# Fitting a minibinder to futalosine hydrolase

A phenylalanine on a helix near the N-terminus is the landmark of this site on futalosine hydrolase from Chitinophagaceae. Isoleucines and a tryptophan extend the nonpolar surface, with glutamates and lysines around it. All structures and outcomes here are computed, with effects on binding judged from modelled interfaces and never measured.

Target sequence: MPRILLCAATEFEIAPVLESLPRFEGRVDVLITGVGMLESTWNLAARLISDRPGYLVQAGIAGAVAPGQALGETVLIRRDTVGDLGVEEGGGFRSVFDLGFGDPAAAPWTDGWLVNNSVLPLFPGLAWCDAVTVNEISTAPERIGHYAALGASAESMEGAAFHYAALRSGLPFVQLRSFSNAAGVRDKSRWSIGPAIKQLNVHLLDVLTKLDSI

Starting binder, 92 residues: GKKKLKKIYTTSFHVYDKDKVEKEKEDAKELLEELIELAKLDADYKLKIKEDEEGRGFVKIRVKAYESKRNYSSKFYIDMLAYIKFVYGDPN

The binder's first helix lays Leu31, Glu34 and Leu38 along the target helix running through Ile193 and Lys198. Its second sets Phe76, Asp79 and Tyr83 around the landmark, target Phe12, while Arg70, in a binder loop, pairs with target Glu19. Each variant makes one mutation in the parent sequence, the best design so far, and is compared with it.

## 1. Leu38 to Asp

Predicted affinity is much lower. Leu38, on the first helix, rests against target Gly194, Ile197 and Lys198, whereas the aspartate variant cannot be docked reliably. A short, charged side chain probably covers this largely nonpolar patch poorly, even with a lysine nearby.

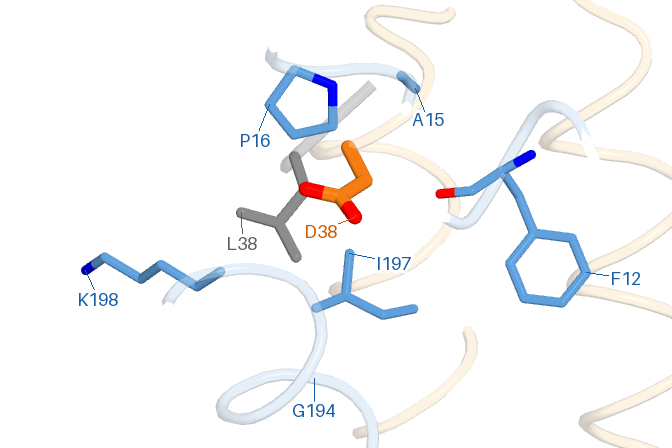
Leu38 to Asp overlaid on the parent's pose near target Gly194, Ile197 and Lys198, with the old side chain gray, the new one orange and target residues blue. Each close-up shows one of several predicted models, with close polar atoms joined by dashes; a bond that most other predictions lack is treated as absent in the text.

## 2. Met80 to Asn

This variant has far lower predicted affinity. Met80, on the second helix, only grazes target Phe12, yet with asparagine no convincing complex emerges. So light a contact does not explain the loss; the methionine may support the binder's own packing.

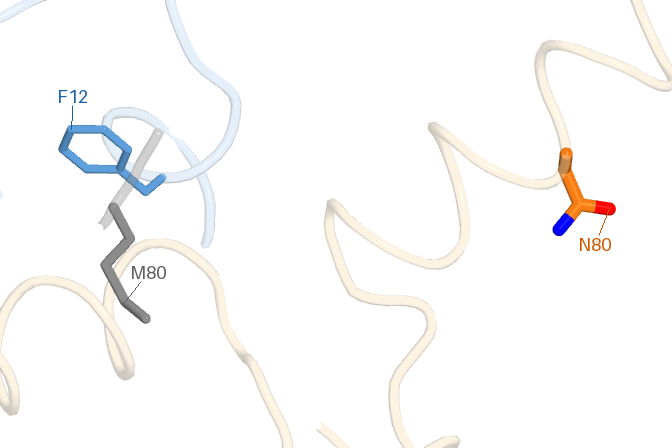
Met80 to Asn overlaid on the parent's pose beside target Phe12.

## 3. Phe86 to Glu

Predicted affinity falls steeply. Late in the second helix, Phe86 lies against target Ile137 and Trp191 and makes a backbone hydrogen bond to Arg186. Glutamate leaves the binding mode uncertain, presumably because a carboxylate cannot replace a ring between hydrophobic neighbours.

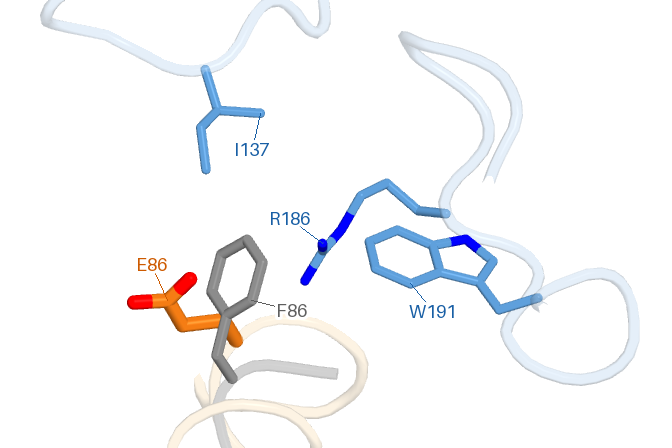
Phe86 to Glu overlaid on the parent's pose with target Ile137, Arg186 and Trp191.

## 4. Glu34 to Val

The result is much lower predicted affinity. Glu34 reaches from the first helix over target Gly194, but the valine variant finds no dependable placement. Valine is short, branched and less comfortable in helices, so it may fit badly where the two helices meet.

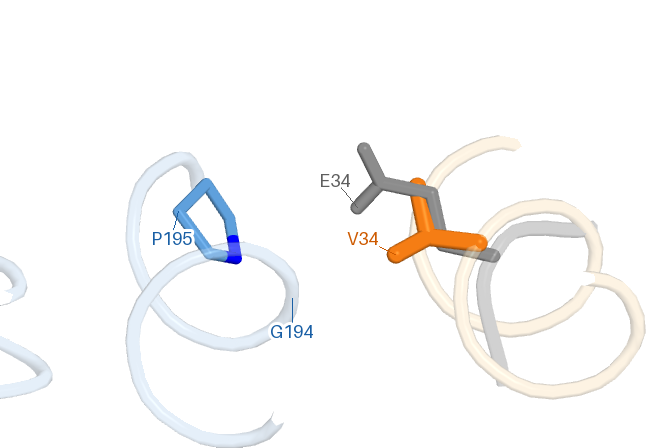
Glu34 to Val near target Gly194 and Pro195.

## 5. Phe76 to Asp

Predicted affinity drops a long way. Phe76 covers target Glu11 and Phe12; aspartate gives up that packing and puts a negative charge beside Glu11, where repulsion is likely. The interface also rearranges: binder Leu35 and Ala39 gain contact with Phe12 and Glu24 with target Lys188, while Leu38, Arg70 and Tyr72 lose contacts.

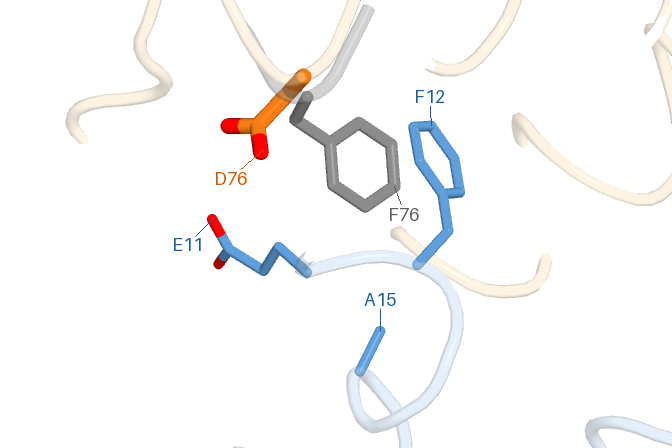
Phe76 to Asp with target Glu11, Phe12 and Ala15.

## 6. Asp27 to Gln

Predicted affinity is higher, and Gln27 enters the parent sequence. Aspartate at this first-helix position has no lasting partner on the target, whereas glutamine reaches Ser189. Binder Leu38 also gains target Pro16, and Val87 loses target Lys188. The benefit could come from the new contact or from shedding a negative charge.

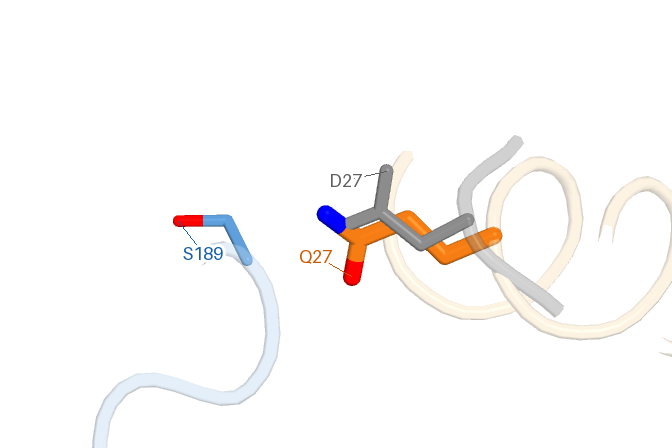
Asp27 to Gln beside target Ser189.

## 7. Asp79 to Leu

Here predicted affinity is lower. Both side chains sit against target Thr10 and Phe12. Elsewhere, binder Arg70 gains target Leu18 and Asp90 forms a salt bridge with target Lys188. These contacts do not account for the decline, though a small polar residue may suit the spot beside Thr10 better.

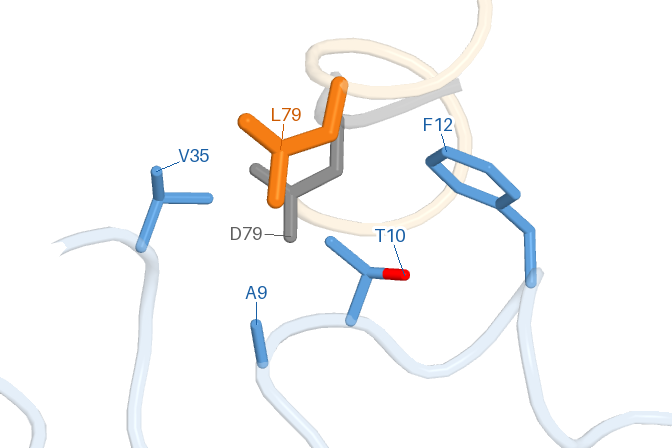
Asp79 to Leu with target Thr10 and Phe12.

## 8. Arg70 to Lys

Predicted affinity is essentially unchanged, so arginine stays. Lysine keeps both the packing and the salt bridge with target Glu19, and binder Val87 regains target Lys188. Either long, positive side chain appears to serve in this loop.

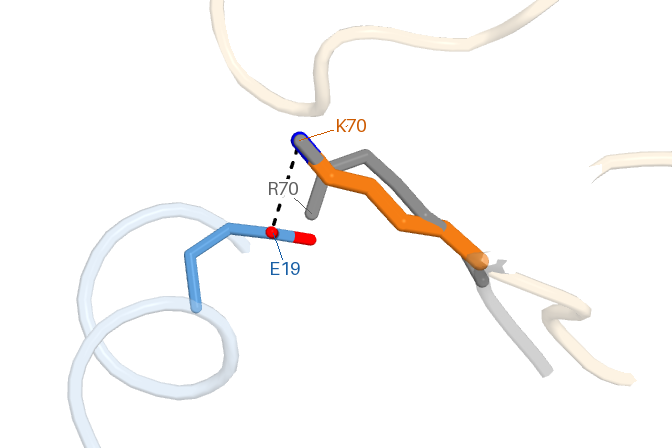
Arg70 to Lys opposite target Glu19.

## 9. Glu37 to Lys

The charge reversal leaves predicted affinity about level. Neither residue engages the target consistently from this first-helix position, which probably explains the tolerance. Binder Val87 again picks up target Lys188, and the parent keeps Glu37.

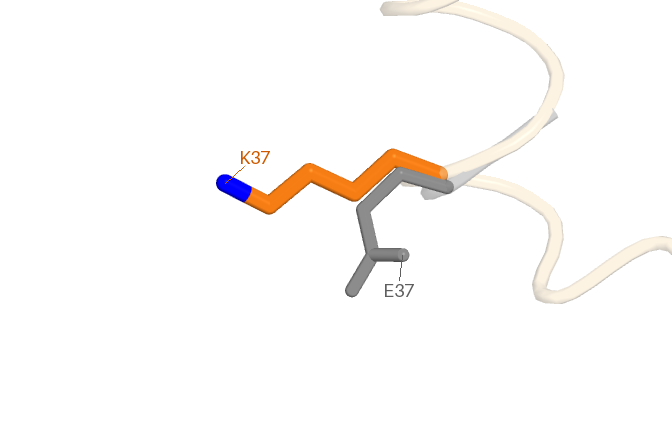
Glu37 to Lys, with no target residue near enough to draw.

## 10. Gln27 to Asn

Predicted affinity holds steady, although the shorter asparagine no longer reaches target Ser189. Since both neutral amides do about equally well, the earlier gain probably owes more to removing aspartate's charge than to touching the serine. Gln27 remains.

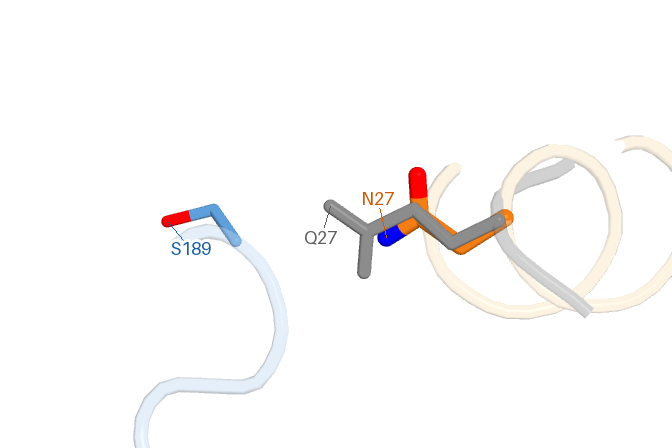
Gln27 to Asn near target Ser189.

## 11. Leu35 to Gln

Predicted affinity is far lower. Leucine and glutamine alike only brush target Phe12 and Ile197, and the variant even adds contacts, binder Phe86 with target Arg186 and Asp90 with target Lys188. The contacts offer no explanation, but burying a polar amide between the first helix and these hydrophobic residues could be costly.

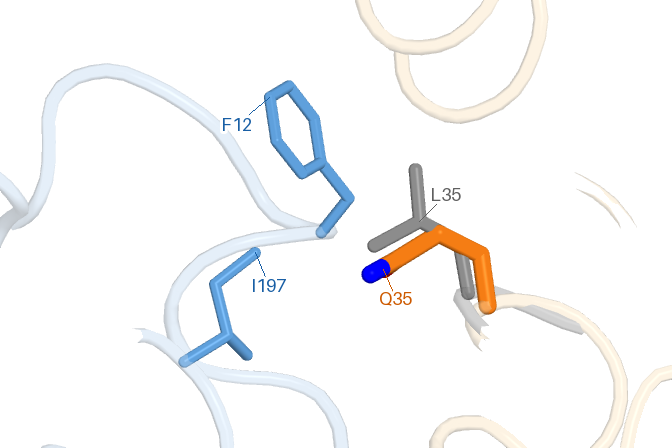
Leu35 to Gln with target Phe12 and Ile197.

## 12. Leu35 to Gly

This mutation lowers predicted affinity, though less severely than glutamine. Glycine stays marginally in touch with target Phe12 but not Ile197, and binder Asp79 slips off Phe12. Together the two variants suggest that leucine fills a nonpolar space where a polar group is more harmful than a gap.

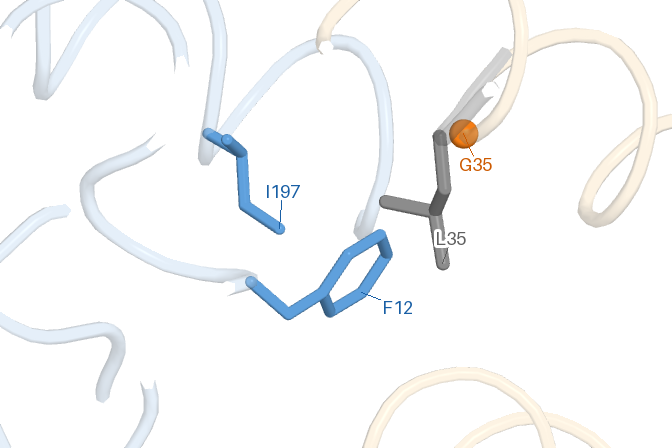
Leu35 to Gly with target Phe12 and Ile197.

## 13. Lys40 to Arg

There is no appreciable change in predicted affinity. From a binder loop, both side chains merely skim target Glu19, so the swap preserves the charge and adds no evident interaction. Lys40 is retained.

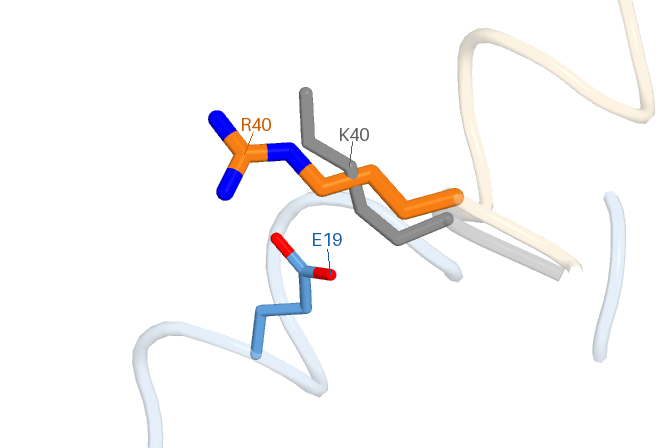
Lys40 to Arg near target Glu19.

## 14. Tyr88 to Phe

Predicted affinity stays about the same. Either ring leans on target Lys188 from the end of the second helix, and neighbouring Val87 renews its contact with that lysine. The hydroxyl seems dispensable, but the parent keeps tyrosine.

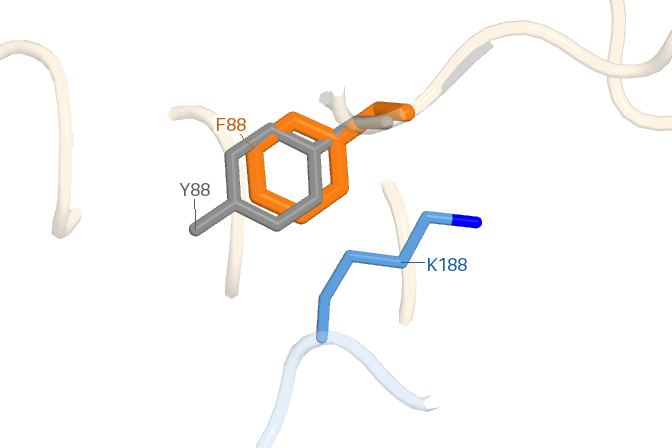
Tyr88 to Phe against target Lys188.

## 15. Leu38 to Asp

Repeated in the parent carrying Gln27, this mutation again gives much lower predicted affinity. Leucine here contacts target Pro16, Ile197 and Lys198, and with aspartate the binder has no well-defined position. The apparent need for nonpolar bulk holds in both backgrounds.

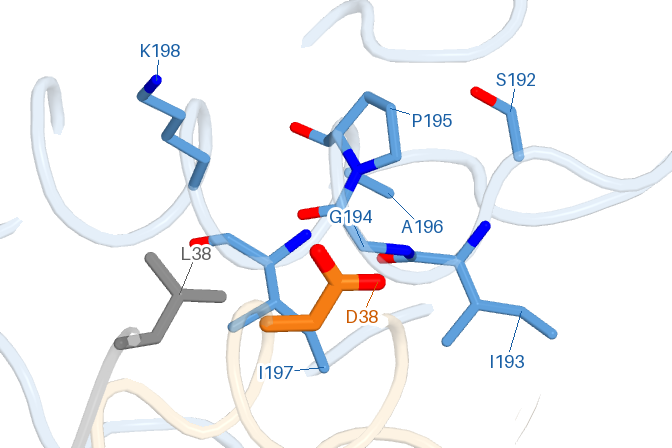
Leu38 to Asp overlaid on the parent's pose near target Gly194, Ile197 and Lys198.

## 16. Tyr83 to Trp

The larger ring has lower predicted affinity. Tyrosine nestles among target Phe12, Ile61 and Ile193; tryptophan keeps Phe12 and Ile61 but trades Ile193 for Trp191. The indole may be too bulky to seat as well in this pocket.

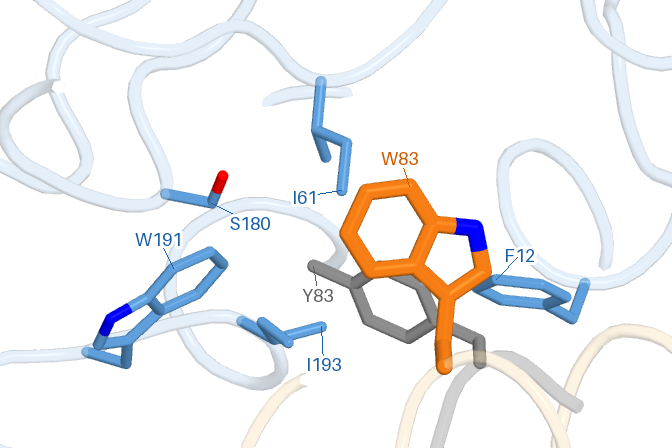
Tyr83 to Trp among target Phe12, Ile61, Trp191 and Ile193.

## 17. Lys23 to Tyr

Predicted affinity is sharply lower. Lys23, on the first helix, makes no persistent target contact, yet the tyrosine variant yields no trustworthy complex. Direct contacts cannot explain this; an effect on the binder's fold or overall charge is possible.

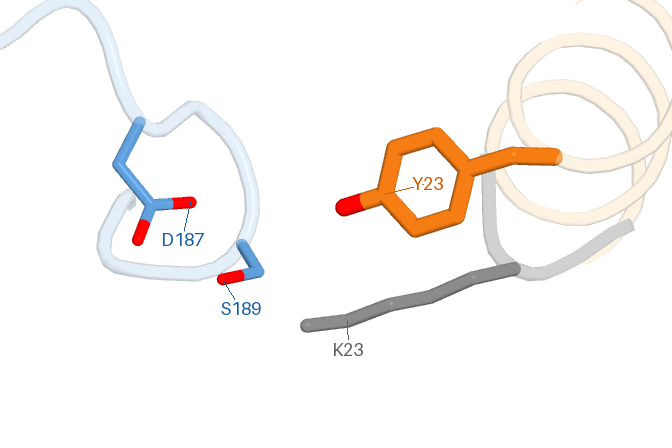
Lys23 to Tyr overlaid on the parent's pose near target Asp187 and Ser189.

## 18. Tyr83 to Phe

Predicted affinity is higher, and the mutation is kept. Phenylalanine contacts the same target residues as tyrosine: Phe12, Ile61 and Ile193. Losing the hydroxyl probably spares the cost of burying a polar group, without the extra bulk of tryptophan.

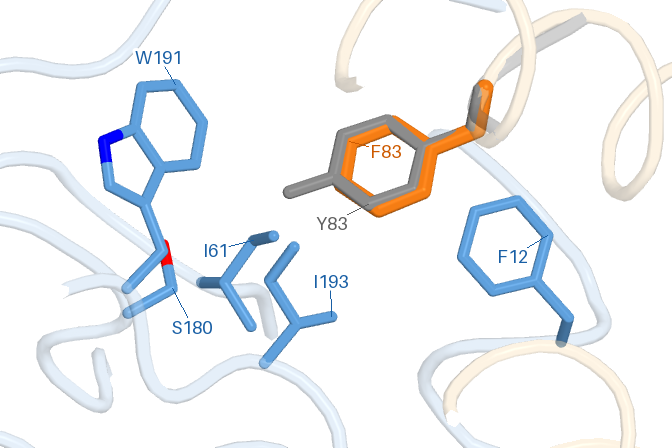
Tyr83 to Phe among target Phe12, Ile61, Trp191 and Ile193.

## What this target wants from a binder

The best design combines Asp27 to Gln with Tyr83 to Phe. Its modelled interface is well defined, and its predicted affinity is much higher than the starting binder's.

Final sequence: GKKKLKKIYTTSFHVYDKDKVEKEKEQAKELLEELIELAKLDADYKLKIKEDEEGRGFVKIRVKAYESKRNYSSKFYIDMLAFIKFVYGDPN

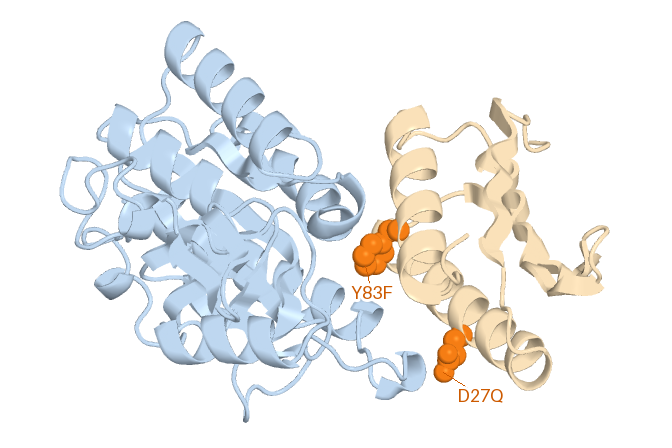
The final complex, with the target pale blue, the binder pale orange and the side chains that differ from the start as orange spheres.

The predictions favor a hydrophobic collar around target Phe12, formed by binder Phe76, Phe83 and Leu35. At position 83, a plain phenyl ring does better than tyrosine or tryptophan. Leu38 against target Pro16 and Ile197, and Phe86 against target Ile137, extend the nonpolar interface. Binder Leu31 and Val87 also cover target Ile193, though neither is mutated here.

Around the rim, the modelled binder does well with a neutral amide at 27, a positive side chain at 70 for target Glu19, and tyrosine or phenylalanine at 88 for target Lys188. Positions 37 and 40 tolerate the swaps tried.

The predictions disfavor acidic residues at binder positions 38, 76 and 86, and glutamine or glycine at 35. Added hydrophobicity is no general remedy, since Glu34 fares better than valine and Asp79 better than leucine. Met80 and Lys23 are also best left in place, even though they make little or no contact with the target.